Student: What surface of the target does this nanobody cover?

Tutor: The target is a DUF192 domain-containing protein from Halobacteria, and the nanobody covers several strands, neighbouring loops and a helical stretch. These structures and binding effects are computed, not measured, and may be mistaken.

Student: Here is the target sequence: MKLQHKSKEGEKISLATDVEIANTFLKKAIGLMGKKDLPEGYALMFRFNKTKPRTIHMIGVRTALDVLWVEDGTVNAVKTLPPWTGIGREAADMVIELPPQTATAVMPGDQITVEE

And the starting nanobody, our current lead: QVQLQESGGGLVQAGGSLRLSCAASGTTSSIYYTGWYRQAPGKERELVAGILSDGIIAYADSVKSRFTISRDNAKNTVYLQMNSLKPEDTAVYYCAAETVLEPLYFYWGQGTQVTVSS

Structure prediction before any mutation:
Amino acid sequence: MKLQHKSKEGEKISLATDVEIANTFLKKAIGLMGKKDLPEGYALMFRFNKTKPRTIHMIGVRTALDVLWVEDGTVNAVKTLPPWTGIGREAADMVIELPPQTATAVMPGDQITVEE
Amino acid sequence: QVQLQESGGGLVQAGGSLRLSCAASGTTSSIYYTGWYRQAPGKERELVAGILSDGIIAYADSVKSRFTISRDNAKNTVYLQMNSLKPEDTAVYYCAAETVLEPLYFYWGQGTQVTVSS
């Protein structure tokens, strides 16, 4: 499963090649707790049926994360959250957590697609 | 559904202490995270301290060694003991909770004012 980013100019960039889907209540609650480093090409994806404010806290997360808030395939926000103390809240039906410095080219309004 | 009620705020002299309480009601057994956040005028809301149901605790660097978060499961209440208070601790303090039933969604209390005078 691959995660791709498309800029307004149509440039396509691969953000991840190893996407894990958080598909249980427990995995959604735990997320990346306990993780210190993430492998290159990794992403954790949270999917929801509805757009709501989605809050990410970093308690128990030992590395910084790049976080995308996505609604209907469109990026609403991109933030880098520091370990332990980071918090972010934006409207989304999909939230994507990436290693730090992975989403530096992503801008609000860009498109996100999941392949395979 | 979870409802949160903060209490224990007030006016205190610098160097003093306060204890904040966050009482939870509703489906409290589903809460896995409770955190204290604060917001000073003109600033964004920031983490003060958080506690997970398994006992993992985090503090903001600015409050380490002065503030202590704790939980009383029998009362469904999370406390923030604030010692050695400084004027820069002046803010509205908010309790937040996240449940395993509604992940990535915070329930917030209404906030309690803490004012530290010199």

How do they meet?

Tutor: Numbering runs sequentially along each chain, without an antibody scheme. The binder's CDR3 lies along the target strand carrying Thr55 and His57, while CDR1, CDR2 and the framework gather around target Ile59.

Student: Is the first step, Y32F+L101V+L104V, favourable?

Tutor: No, it is predicted to be unfavourable, with no reliable pose. Binder Leu104 in CDR3 normally nestles among target Phe46, Phe48, Arg54, Ile56 and Val95, and valine may be too short for that pocket. Y32F also removes a hydrogen-bonding hydroxyl from CDR1, so the blame is uncertain.

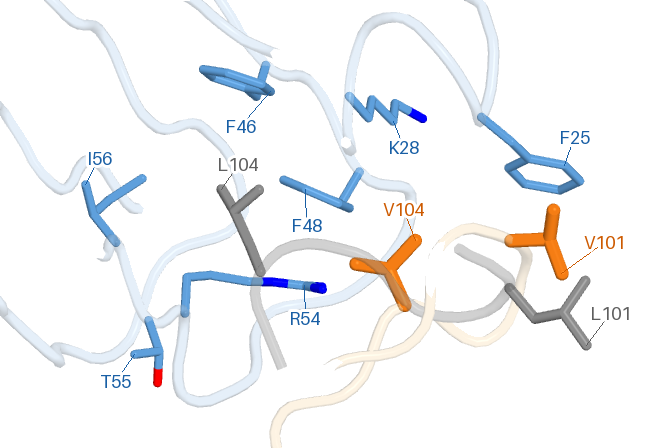
L104V and L101V, overlaid on the earlier pose near target Phe25, Phe46 and Phe48, with old side chains gray, new ones orange and target residues blue. Here and below, any dashes link polar atoms that lie close in one sampled model; a bond that most other predictions lack is treated as absent in the text.

Student: How does Y32F+I56F+E98N compare with the current lead?

Tutor: It probably underperforms badly. In the lead, binder Tyr32 and CDR3's Glu98 both hydrogen-bond to target His57, while CDR2's Ile56 only grazes target Trp84. The variant has no dependable placement, perhaps because both histidine partners change.

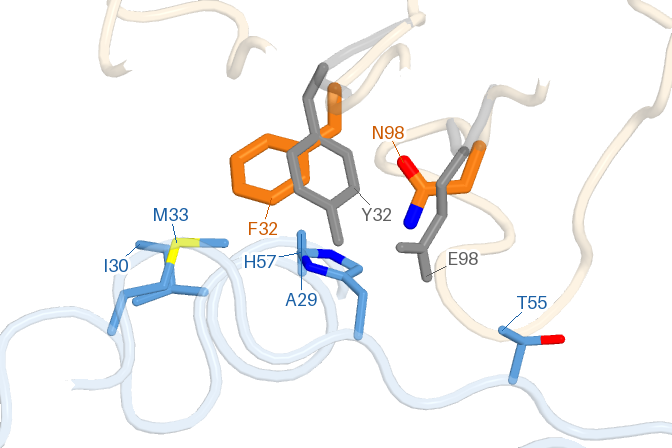
Y32F and E98N, overlaid on the earlier pose near target Ala29 and His57.

Student: Can I order E98S+V100M+L101W without losing binding?

Tutor: No, binding likely drops sharply, and the pose is unresolved. Serine may not reach target His57 as glutamate does. The other mutations enlarge CDR3 residues that only brush target Phe25, which could crowd the helix.

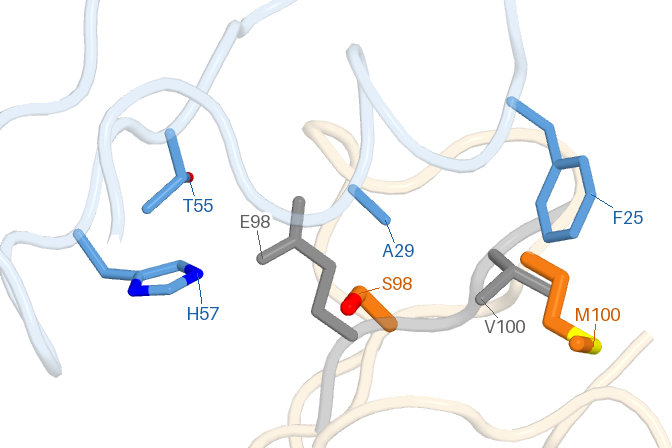
V100M and E98S near target Phe25, Ala29 and His57.

Student: Is Y32M+Y33R a favourable change?

Tutor: No, it is predicted to be strongly unfavourable. Binder Tyr33 in CDR1 rests against target His57 and Ile59, a surface that may suit a ring better than a flexible, charged arginine. With Tyr32 also replaced and no trustworthy pose, that remains an inference.

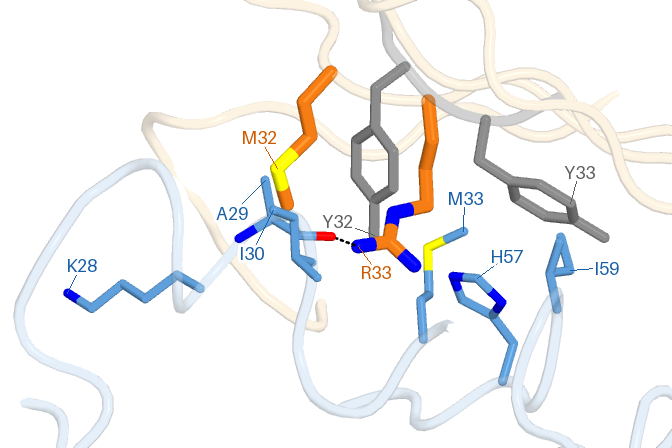
Y33R and Y32M near target Met33, His57 and Ile59.

Student: How does Y33F+L104T measure up?

Tutor: It probably falls short of the current lead, and cannot be placed with confidence. Phenylalanine keeps the ring at binder position 33, so I suspect threonine, which is short and polar for the greasy pocket Leu104 occupies.

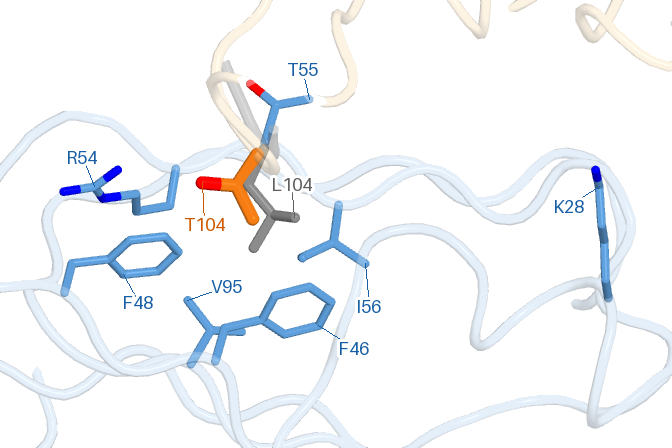
L104T near target Phe46, Phe48 and Val95.

Student: Is A58L+E98L+L104D safe to order?

Tutor: No, expect much weaker binding. No convincing pose emerges, but aspartate would bury a charge beside target Phe46 and Phe48, and leucine cannot make Glu98's hydrogen bond to target His57. CDR2's Ala58, against target Ile59 and Trp84, also grows bulkier.

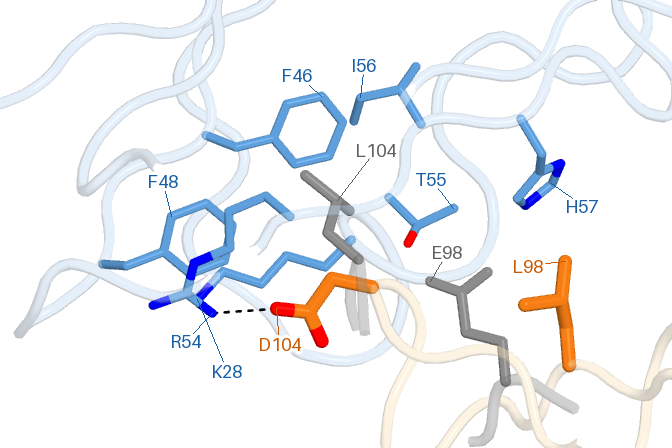
L104D and E98L near target Phe46, Phe48 and His57.

Student: Would A58R+E98D help?

Tutor: No, it is predicted to hurt, leaving the placement uncertain. Aspartate keeps binder Glu98's charge but shortens its reach toward target His57. Arginine may also fit poorly where the small alanine meets target Ile59 and Trp84.

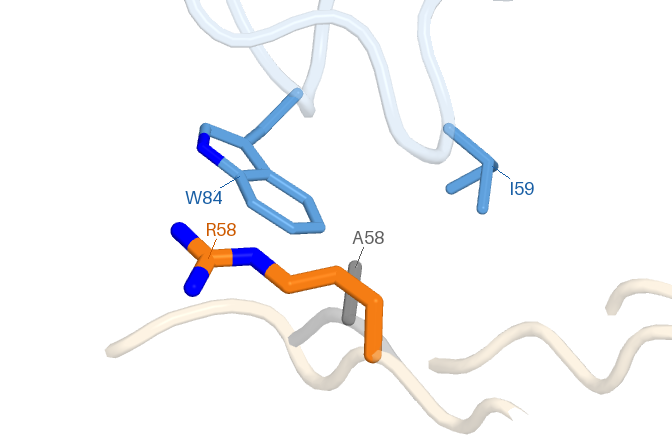
A58R near target Ile59 and Trp84.

Student: How does V100F+L104H fare against the current lead?

Tutor: It probably does worse, and has no firm pose. Histidine offers a flat, polar ring to a pocket that holds branched, oily leucine. Phenylalanine also adds bulk where binder Val100 skims target Phe25 and Ala29.

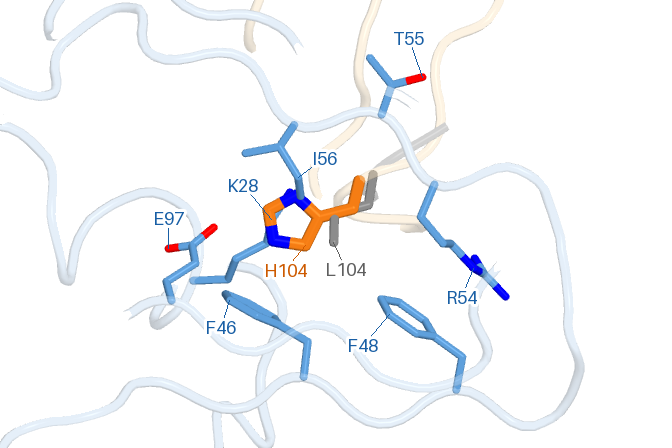
L104H near target Phe46, Phe48 and Ile56.

Student: Could I order A58G+L104G+F106E and keep binding?

Tutor: No, binding is expected to fall steeply, with the pose undetermined. Glycine at binder position 104 would empty the pocket. Glutamate also puts a charge where CDR3's Phe106 covers target Thr55, His57 and Ile87. A58G's share is unknown.

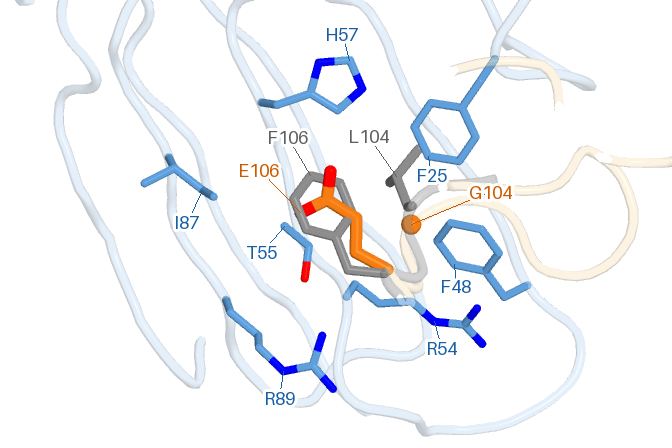
L104G and F106E near target Phe48, Thr55 and Ile87.

Student: Is I51L+F106L favourable?

Tutor: Yes, it is predicted to be favourable and becomes the current lead. Binder Leu106 keeps target Thr55 but gives up His57 and Ile87, and binder Ala58 loses target Ile59. Position 51 in CDR2 has no consistent target contact with either residue. These contacts don't explain the gain.

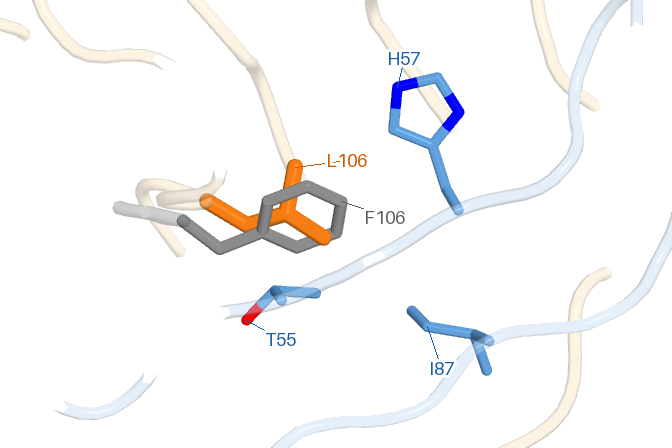
F106L near target Thr55, His57 and Ile87.

Student: How does Y33Q+L104F compare with this new lead?

Tutor: It probably underperforms by a wide margin, with no credible pose. Phenylalanine is hydrophobic but may be too large for binder Leu104's pocket, while glutamine removes the ring lying on target His57 and Ile59.

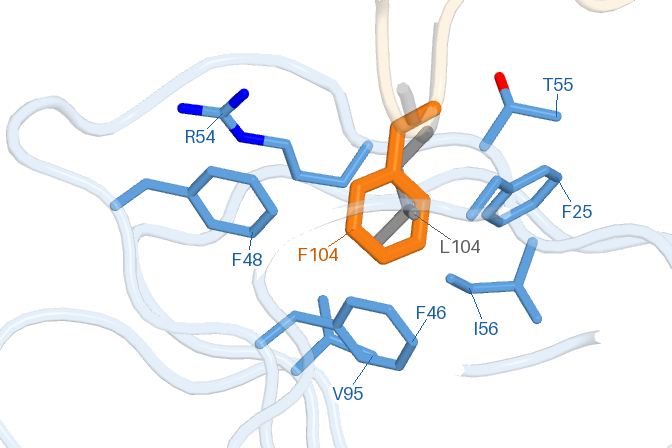
L104F near target Phe46, Phe48 and Val95.

Student: Can I safely order Y33H+E98N+L106H?

Tutor: No, binding likely suffers greatly. Binder Tyr33 and Glu98 both engage target His57, and Leu106 leans on nearby Thr55. Changing them together may disrupt the grip on that strand, though the pose is too uncertain to tell.

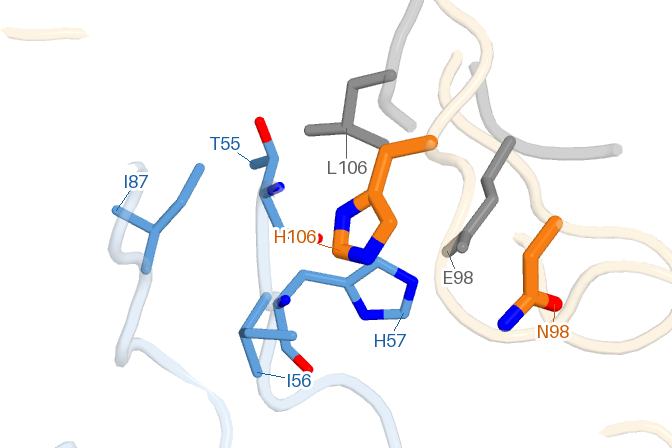
L106H and E98N near target Thr55 and His57.

Student: Is E98K+L106V beneficial?

Tutor: No, it is predicted to be very harmful, and the placement is unclear. Lysine reverses the binder's charge beside target His57 and cannot accept a hydrogen bond. Valine may also fall short of target Thr55.

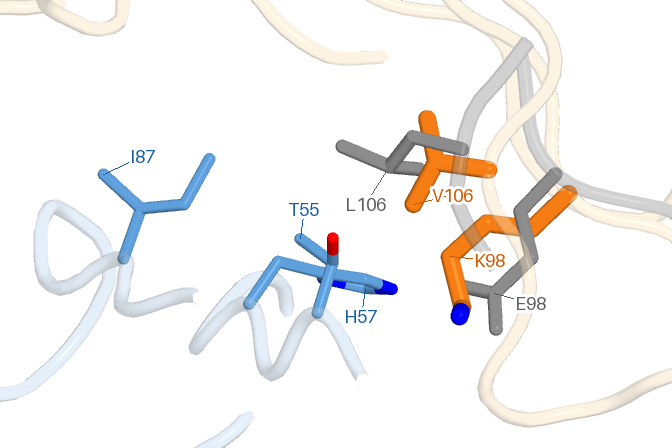
L106V and E98K near target Thr55 and His57.

Student: Where does E98T+P103V stand?

Tutor: Probably far below the current lead, without a reliable pose. Threonine may be too short to reach target His57. Valine replaces CDR3's Pro103, which rests on target Phe25 and Lys28, but this pairing cannot separate their effects.

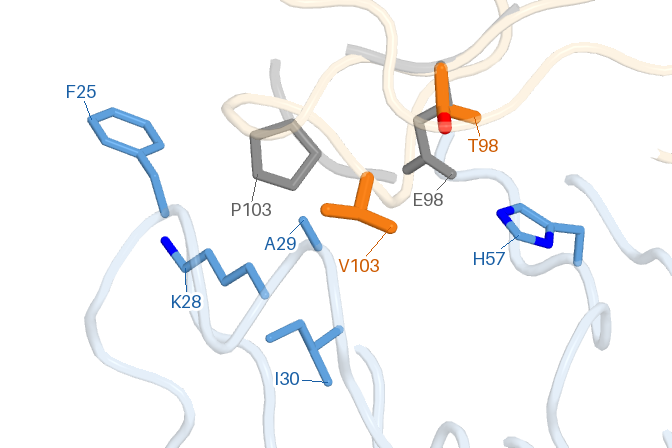
P103V and E98T, overlaid on the earlier pose near target Phe25, Lys28 and His57.

Student: Would binding survive if I ordered L104G+L106F?

Tutor: It likely drops a long way, and no pose is convincing. The starting binder already accommodates Phe106, so suspicion falls on glycine. It could still pair its backbone with target Thr55 as Leu104 does, but has no side chain for the pocket.

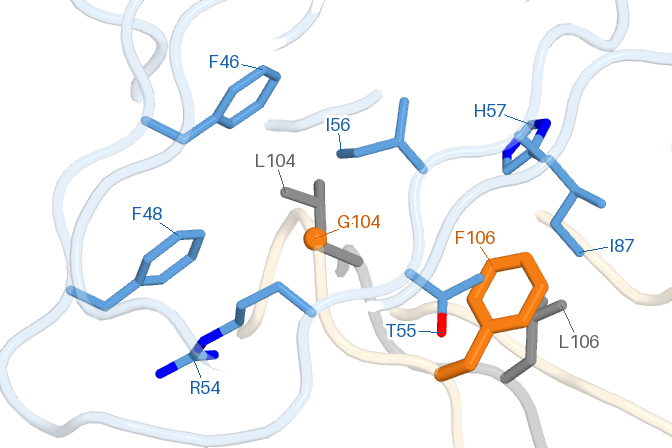
L104G and L106F near target Phe46, Phe48 and Thr55.

Student: Is Y33N+L101I a good change?

Tutor: No, it is predicted to be unfavourable. Binder Asn33 only grazes target His57 and loses Ile59, while Ile101 loses leucine's faint touch on target Phe25. The pose shifts: binder Tyr32 leaves target Ala29 for Thr24, and binder Leu52 loses target Met33. The missing ring may have steadied that arrangement.

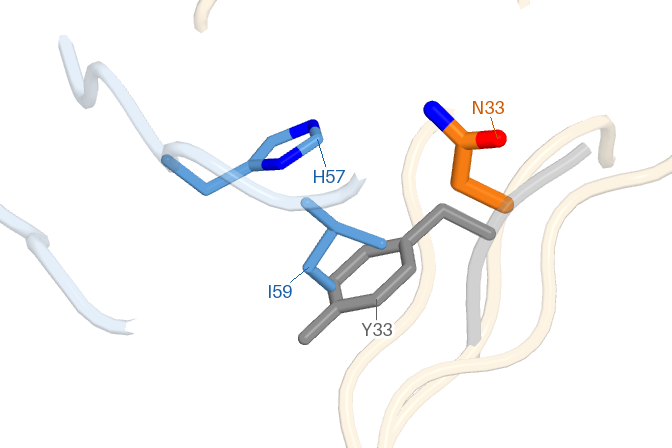
Y33N near target His57 and Ile59.

Student: How does L51I+I56T+L106F compare?

Tutor: It probably trails the current lead. Binder Phe106 regains target His57 and Ile87, and binder Ala58 regains target Ile59, but Thr56 only brushes target Trp84, where isoleucine packs. That loss or the reversal at position 51 could matter. Added contacts need not mean a better design.

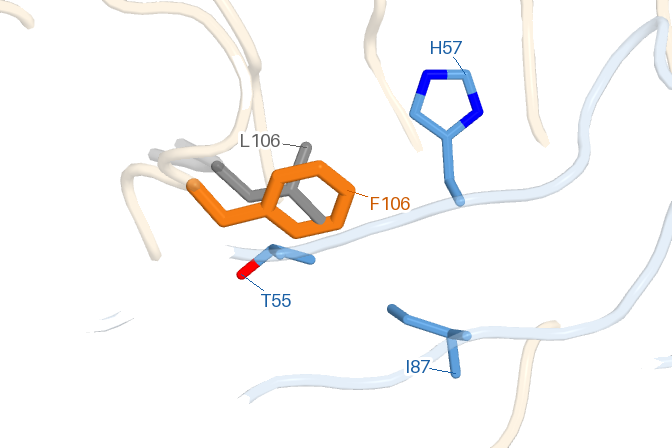
L106F near target Thr55, His57 and Ile87.

Student: Can I order Y32D+A58G+P103V without losing binding?

Tutor: Yes, binding should improve, and this becomes the current lead. Binder Asp32 trades tyrosine's contacts with target Ala29 and Met33 for a salt bridge to Lys28. Val103 sits on target Phe46 and Phe48 rather than Phe25 and Lys28, plausibly extending the hydrophobic patch. Binder Tyr105 gains target Lys52, while Gly58 only skims target Ile59 and Trp84. No mutation earns sole credit, but A58G and P103V appeared in earlier losses, so their company evidently matters.

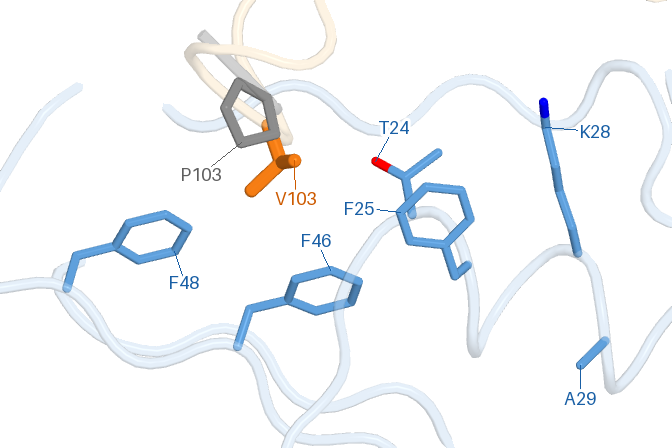
P103V near target Lys28, Phe46 and Phe48.

Student: Is D54S+L106F favourable?

Tutor: Yes, the prediction is favourable, making it the current lead. Binder Phe106 keeps target Thr55 and adds His57, which may suit its broad ring. CDR2's position 54 has no lasting target contact before or after. Since L106F also appears in losing steps, I cannot credit it alone.

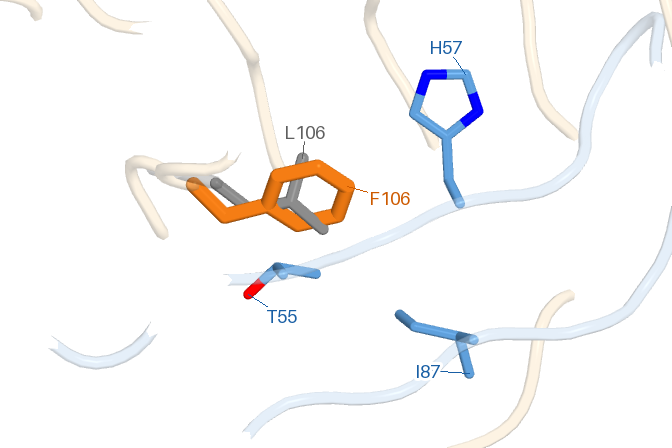
L106F near target Thr55, His57 and Ile87.

Student: Which design is best overall?

Tutor: That one, carrying Y32D+I51L+D54S+A58G+P103V, with Phe106 restored. It is predicted to bind far better than the start, with moderate confidence in the interface.

Its sequence is: QVQLQESGGGLVQAGGSLRLSCAASGTTSSIDYTGWYRQAPGKERELVAGLLSSGIIGYADSVKSRFTISRDNAKNTVYLQMNSLKPEDTAVYYCAAETVLEVLYFYWGQGTQVTVSS

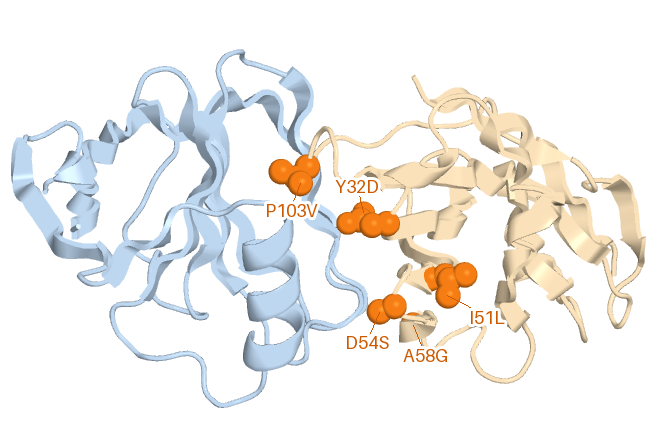
The whole final complex, with the target pale blue, the binder pale orange and side chains that differ from the start as orange spheres.

Student: So what does this target want from a binder?

Tutor: The predictions favor a CDR3 that pairs its backbone with target Thr55 and sets Leu104 among target Phe46, Phe48, Ile56 and Val95, with hydrophobic Val103 alongside. They favor Tyr33 over target His57 and Ile59, and leucine or phenylalanine at binder position 106 against target Thr55.

Acidic side chains suit the basic rim. In the final model, binder Glu98 hydrogen-bonds to target His57 and forms a salt bridge with Lys27, while binder Glu102 pairs with target Lys52 and Arg54. Asp32's bridge to target Lys28 does not persist there, so I would rely on it less. Hydrophobic support comes from binder Leu47 and Leu52 on target Ile59, binder Ile56 on target Trp84, and binder Tyr37 on target Ile87.

Avoid smaller, polar or aromatic replacements for Leu104, shortening or neutralising Glu98, and giving up Tyr33. Every variant altering one of these is predicted to do worse, although each carries other mutations too.